How does a binder grip a surface that offers exposed backbone in one place and charged side chains in the next? This site on a 2Fe-2S iron-sulfur cluster binding domain-containing protein from Bacillales combines a loop rich in glycine and cysteine with hydrophobic patches and charges of both signs. The binder is a nanobody of 114 residues.

Target sequence: MAKIQFQTSGKVVEFEAGVETNLLASAIRNNAELPYKCGGGLCGTCKIHVEEGAENLTKIRKHETHRLTEEQLANGYRLACMSFATGDVKVTWDGNVKVKENAKLKAHWESK

Starting nanobody: QVQLVETGGGLVQPGGSLRLSCTASGFSSRDIFRTWYRQAPGKQRELVAVINILVDIPNYTDSVRGRFTISRDNTKNMVYLQMNSLKPEDTAVYYCNVMDSDSWGQGTQVTVSS

Predicted complex (target, then binder):
Amino acid sequence: MAKIQFQTSGKVVEFEAGVETNLLASAIRNNAELPYKCGGGLCGTCKIHVEEGAENLTKIRKHETHRLTEEQLANGYRLACMSFATGDVKVTWDGNVKVKENAKLKAHWESK
Amino acid sequence: QVQLVETGGGLVQPGGSLRLSCTASGFSSRDIFRTWYRQAPGKQRELVAVINILVDIPNYTDSVRGRFTISRDNTKNMVYLQMNSLKPEDTAVYYCNVMDSDSWGQGTQVTVSS
Repeated sequence: MAKIQFQTSGKVVEFEAGVETNLLASAIRNNAELPYKCGGGLCGTCKIHVEEGAENLTKIRKHETHRLTEEQLANGYRLACMSFATGDVKVTWDGNVKVKENAKLKAHWESK
Repeated sequence: QVQLVETGGGLVQPGGSLRLSCTASGFSSRDIFRTWYRQAPGKQRELVAVINILVDIPNYTDSVRGRFTISRDNTKNMVYLQMNSLKPEDTAVYYCNVMDSDSWGQGTQVTVSS
């Protein structure tokens, strides 16, 4: 068994090691209070900081670079919706965002 | 690799509705997003809608929010785009995809004209 530790809320989620497990989906299903709006890497609200276990996350995806700078990625920031864990990982995030409101917010990714 | 087939386009009057369908195959377990793009003549392809199929969270561009609905049927590997209150500016070829794929289908033409 492996663990995703959502340190900001204190929630710990166990999963089968080696099975790719999406961080945002895991957080939502387990009420880990991870903020999100779009669920698809478009808004950056699901930004997390990886405290431990970055080697156990899937590679940085192209769409992550649309919301995170190279410096942010180098400093351990990821988008939870685009990240899959295969082993132990610990993550944090900034602030609180109401989860239910996030599911209904508009995308502003078209030519603003 | 990834194969994408779009259907359901057509000619419709302003205010009308169409439902687009997409069959996608050849994707990996990491391809958890289903998207609709559109491309009007002389313009770049633009993202219209996305859905995260693990948690059923949709999102839309501002120009279609409240009028378009993306949905999916995982048992049939189908993705849909319900388009209501269509406007002439919605005229485009519509494409579905799985976000990070460079493969594209032929698309389906939507024409909104009085």

Numbering runs sequentially along each chain, rather than by an antibody scheme. At the start, the binder's CDR1 loop reaches target E20, M82 and F84, CDR2 meets the helix around A25 and the loop from Y36 to L42, and CDR3 faces R61 and H63.

Every structure and effect here is computed, not measured, and rests on a model's assessment of the predicted interface. Each variant is made from the best design so far, called the template, and compared with it.

## Variant 1: L54F

Is L54F, in CDR2, bad news for binding?

Prediction: Yes, binding suffers. Binder L54 rests against target N22 and A25 and makes a backbone hydrogen bond to R29. Phenylalanine is also hydrophobic, but its rigid ring may fit this spot poorly. The variant has no reliable pose to confirm that, and the template stays.

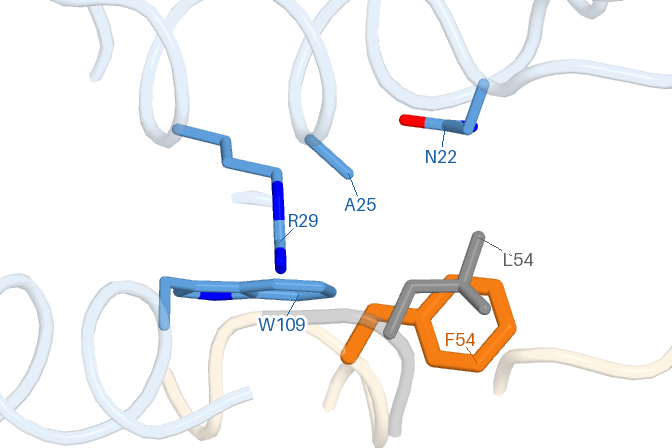
L54F beside target N22, A25 and R29, with the old side chain gray, the new one orange and target residues blue. Dashes in these pictures mark polar contacts in a single prediction; some don't hold up in repeat predictions, and the text doesn't count them.

## Variant 2: V50L and I53T

Is the variant with V50L and I53T, both in CDR2, worse at binding than the template?

Prediction: No, it is better. Binder V50 touches target L42, whereas the longer leucine reaches G40, and binder N59 picks up a contact with L42. Position 53 makes no lasting contact before or after. Leucine may fill space beside the glycine, though this pair cannot assign credit. Both mutations enter the template.

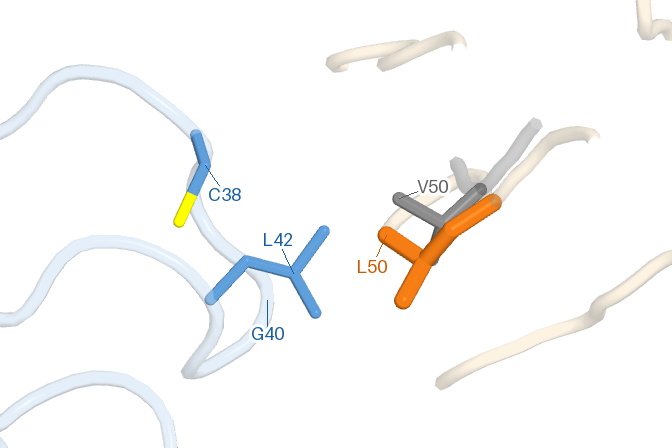
V50L with target C38, G40 and L42.

## Variant 3: V55W and M99H

Would V55W in CDR2 and M99H in CDR3 leave binding unaffected?

Prediction: No, binding would drop sharply. In the template, binder V55 lies against target A25 and I28, and binder M99 against H63 and M82. The variant cannot be placed with confidence. Tryptophan may crowd the helix, or histidine may lack methionine's adaptable shape, and neither is kept.

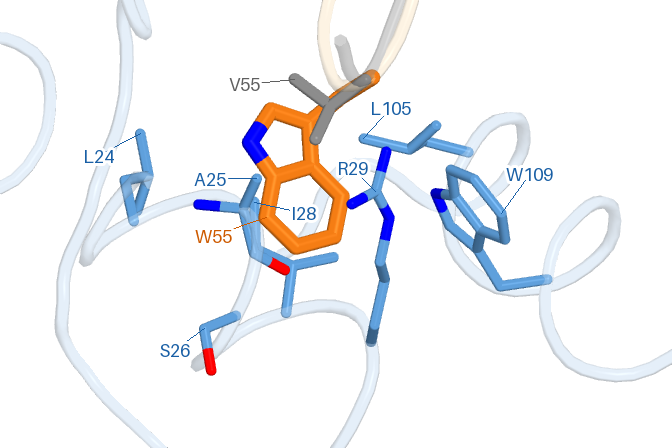
V55W, laid onto the template's pose, near target A25, I28 and W109.

## Variant 4: D100L

Does D100L, in CDR3, spell trouble for binding?

Prediction: Yes, binding suffers badly. Binder D100 forms a salt bridge with target R61 and a hydrogen bond with H63. A leucine side chain can make neither, and losing them without compensation plausibly explains the drop, although the new pose is uncertain. The template keeps aspartate.

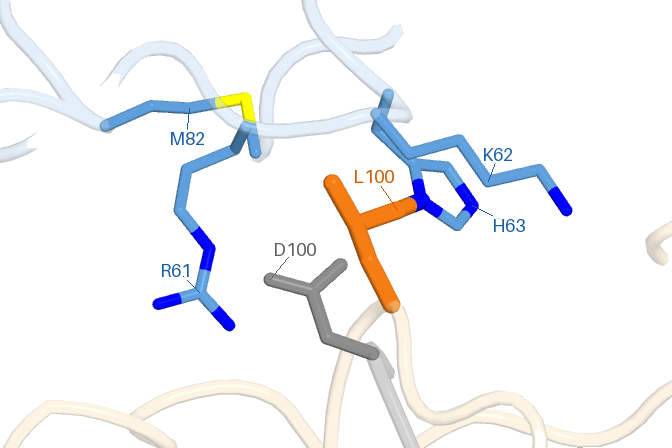
D100L with target R61, H63 and M82.

## Variant 5: R30S and I57S

Does the variant with R30S in CDR1 and I57S in CDR2 bind less well than the template?

Prediction: Yes, it is worse. Binder R30 pairs its charge with target E20, touches T58 and makes a backbone hydrogen bond to R61, while binder I57 leans on Y36 and L105. Small serines probably give up packing, but no dependable pose emerges and the two effects cannot be separated. Both are dropped.

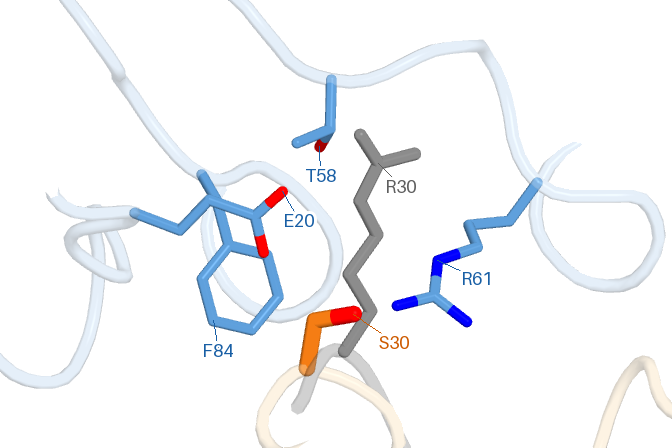
R30S with target E20, T58 and R61.

## Variant 6: L54D and D100V

Is it true that L54D with D100V would leave binding unchanged?

Prediction: No, binding would fall steeply. L54D puts a charge where leucine meets target N22 and A25, and D100V removes the carboxylate that engages target R61 and H63. Either could be costly, and the modelled complex is too uncertain to say more. The template stands.

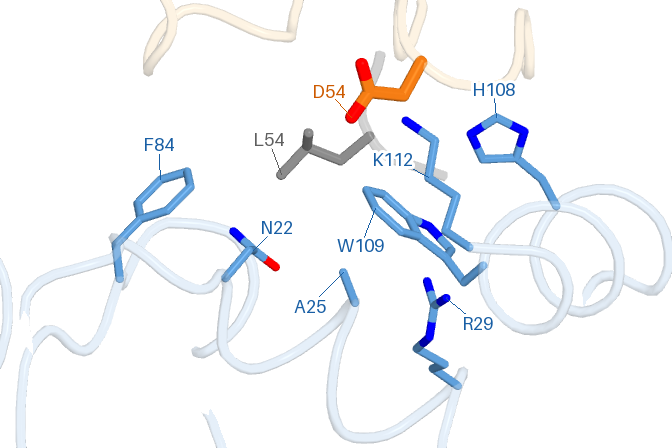
L54D with target N22, A25 and R29.

## Variant 7: F33E and L54F

Is F33E in CDR1, together with L54F, bad news for binding?

Prediction: Yes, binding suffers greatly. Binder F33 covers target G40 and M82, and L54 sits by N22 and A25, but the variant finds no convincing pose. The loss exceeds that of L54F alone on the earlier template, which suggests that glutamate is poorly suited to an uncharged patch. Neither mutation is retained.

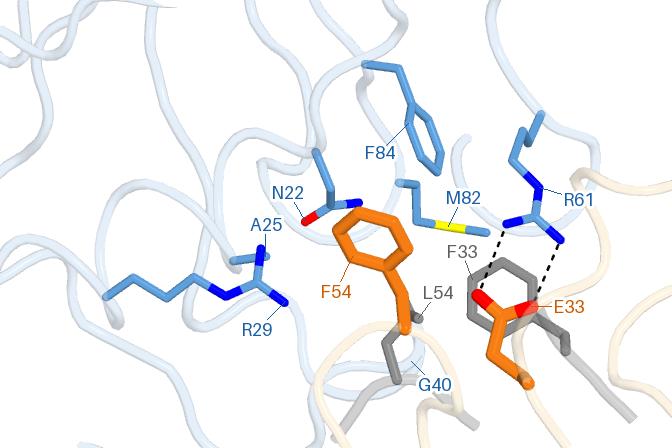
F33E and L54F with target N22, A25, G40 and M82.

## Variant 8: F33L

Is the F33L variant a weaker binder than the template?

Prediction: No, it is about equivalent. Leucine keeps the contacts with target G40 and M82 and adds H63. Elsewhere, binder L50, L54 and M99 gain target L42, F84 and R61 respectively, while target H63 loses its packing with M99 and its hydrogen bond with D100. Hydrophobic character seems to matter more here than the ring. Without a clear gain, F33 stays.

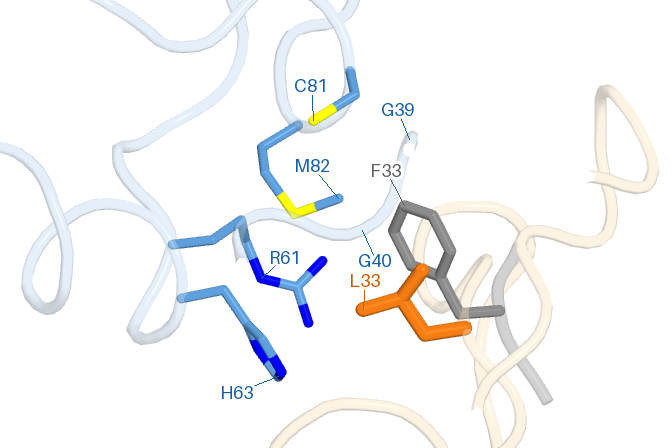
F33L with target G40, H63 and M82.

## Variant 9: R30Y and V55I

Would binding be unaffected by R30Y with V55I?

Prediction: Yes, essentially unaffected. Tyrosine replaces the salt bridge to target E20 with a hydrogen bond, keeps the T58 and R61 contacts and adds F84. Isoleucine meets target A25 and I28 just as valine does. The salt bridge therefore looks dispensable, unless the mutations offset each other. The template is unchanged.

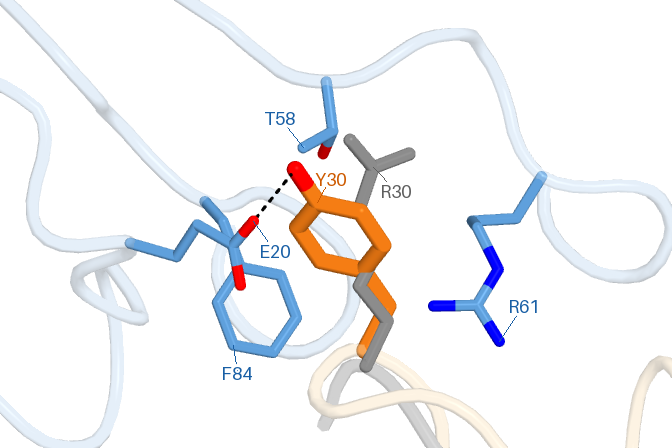
R30Y with target E20, T58, R61 and F84.

## Variant 10: L54F

Does L54F hurt binding on the template carrying L50 and T53?

Prediction: Yes, binding suffers again. Leucine's contacts with target N22, A25 and R29 give way to an unreliable pose. The same result in two backgrounds supports the idea that shape matters at position 54, and leucine remains.

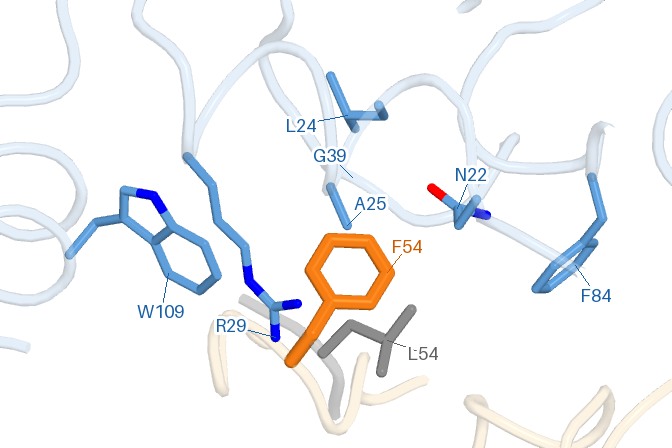
L54F with target N22, A25, R29 and F84.

## Variant 11: R30V

Is the R30V variant worse at binding than the template?

Prediction: No, it is better. Valine gives up the salt bridge to target E20 and the contact with T58, but still touches E20, keeps the backbone hydrogen bond to R61 and gains F84. Binder S29 now hydrogen bonds to E20. A compact hydrophobic group may suit the F84 ring while its neighbour satisfies the acid. R30V joins the template.

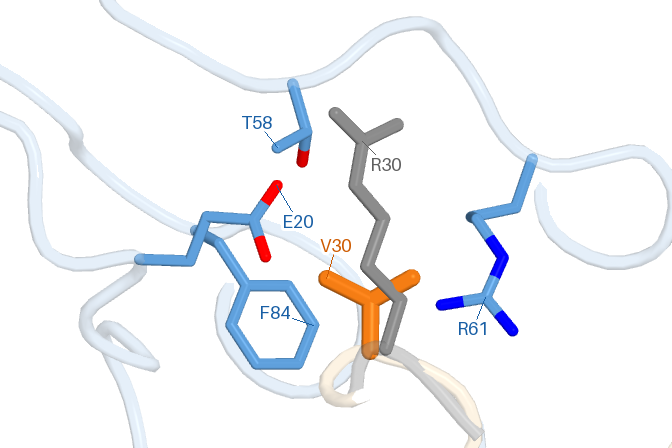
R30V with target E20, R61 and F84.

## Variant 12: V30L

Is it true that V30L would make no difference to binding?

Prediction: Yes, essentially none. Leucine preserves valine's contacts with target E20, F84 and R61 and also reaches T58. Either aliphatic side chain appears to serve, and the template keeps V30.

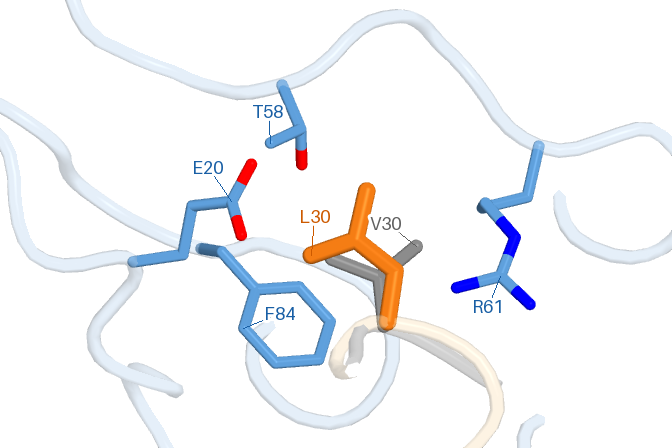
V30L with target E20, T58 and F84.

## Variant 13: V30Y

Is V30Y bad news for binding?

Prediction: Yes, binding suffers. Tyrosine retains valine's contacts and adds a hydrogen bond to target E20 and packing against T58, so the contacts do not explain the loss. The result does agree with variant 9, where a design with tyrosine only matches one with arginine. Valine stays.

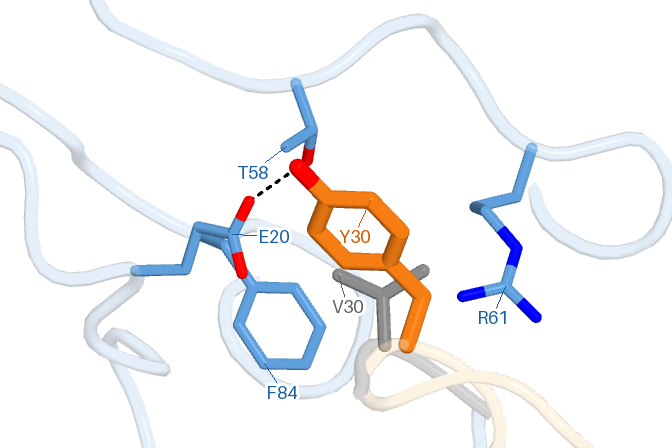
V30Y with target E20, T58 and F84.

## Variant 14: L54I and D100S

Does the variant with L54I and D100S bind less well than the template?

Prediction: Yes, it is far worse. Isoleucine moves the branch point of the side chain facing target N22 and A25, and serine cannot reproduce aspartate's salt bridge to target R61. With two changes and no trustworthy pose, the cause remains open. Both are discarded.

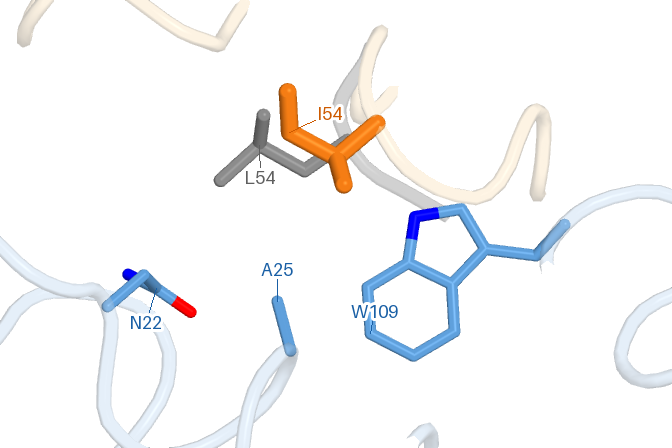
L54I, laid onto the template's pose, near target N22, A25 and W109.

## Variant 15: L50V

Would L50V, a return to the starting residue, leave binding unaffected?

Prediction: No, binding would drop. Valine touches target L42 instead of G40, and binder N59 loses a hydrogen bond to the backbone of target C38, although D100 gains packing with H63. This reversal isolates position 50 and supports a benefit from leucine itself, perhaps through its longer reach toward the loop. L50 is kept.

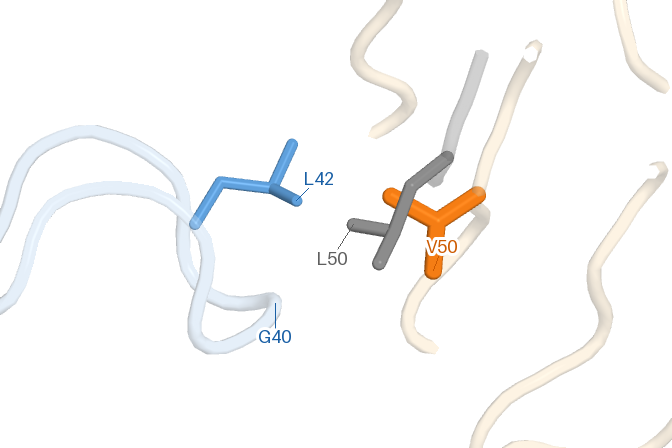
L50V with target G40 and L42.

## Variant 16: D100Y

Does D100Y spell trouble for binding?

Prediction: No, binding rises greatly. Tyrosine trades aspartate's salt bridge to target R61 and hydrogen bond to H63 for packing against L42 and H63 and a hydrogen bond to the G40 backbone. Binder F33 gains target C81, L54 gains F84, and M99 shifts from H63 to R61, while V30 loses its backbone bond to R61.

A ring tipped with a hydroxyl can both pack and reach exposed backbone, which may be why tyrosine succeeds where leucine does not. D100Y enters the template.

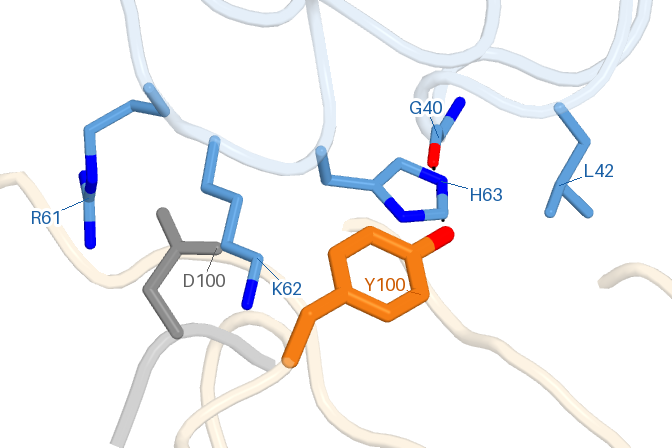
D100Y with target G40, L42, R61 and H63.

## Variant 17: Y100T

Is the Y100T variant worse at binding than the template?

Prediction: Yes, it is much worse. Threonine loses tyrosine's contacts with target G40, L42 and H63 and only grazes R61. Binder L54 lets go of F84, and M99 returns from R61 to H63. A hydroxyl on so short a side chain is apparently not enough, and Y100 stays.

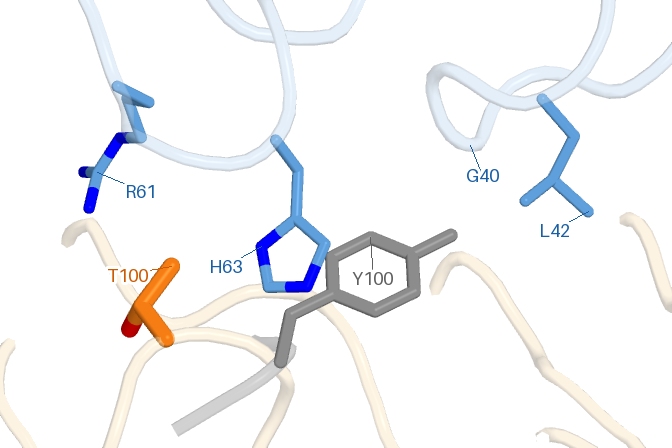
Y100T with target G40, L42, R61 and H63.

## What the target asks of a binder

The best design is variant 16, which carries R30V, V50L, I53T and D100Y. It is predicted to bind far better than the start, with a confidently modelled interface.

Final nanobody: QVQLVETGGGLVQPGGSLRLSCTASGFSSVDIFRTWYRQAPGKQRELVALINTLVDIPNYTDSVRGRFTISRDNTKNMVYLQMNSLKPEDTAVYYCNVMYSDSWGQGTQVTVSS

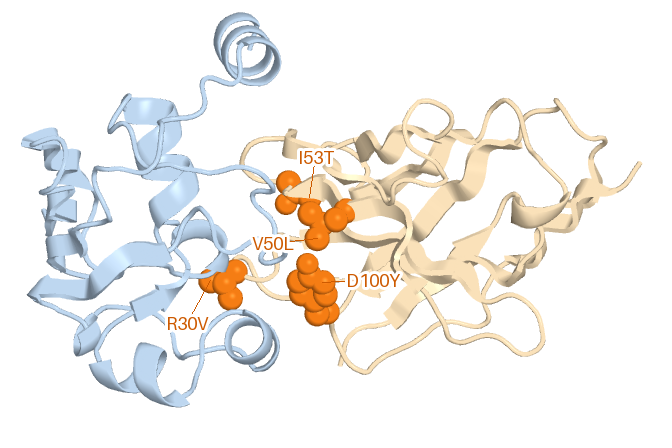
The final complex, with the target pale blue, the binder pale orange and side chains that differ from the start as orange spheres.

The predictions favor a binder that surrounds the target's glycine-rich loop with packing and hydrogen bonds to its backbone. Binder N59, N52 and Y100 bond to target C38, G39 and G40 respectively, though the asparagines are untested by mutation. Tyrosine at binder position 100 brings the largest gain, leucine is preferred to valine at 50, and either phenylalanine or leucine serves at 33.

Around that core, the predictions favor valine or leucine at binder position 30, beside target E20 and F84, and leucine at 54, against target N22 and A25. Binder V55 and I57 add hydrophobic contacts, but they are varied only alongside other mutations, as is position 53, whose own contribution is unknown.

The changes to avoid, by these predictions, are phenylalanine at 54, leucine or threonine at 100, and tyrosine in place of valine at 30. Paired mutations also cast doubt on acidic residues at 33 or 54 and tryptophan at 55. A starting salt bridge need not be preserved: those at 30 and 100 both give way to better predicted binding when the replacement brings suitable packing and a new hydrogen bond forms at or beside it.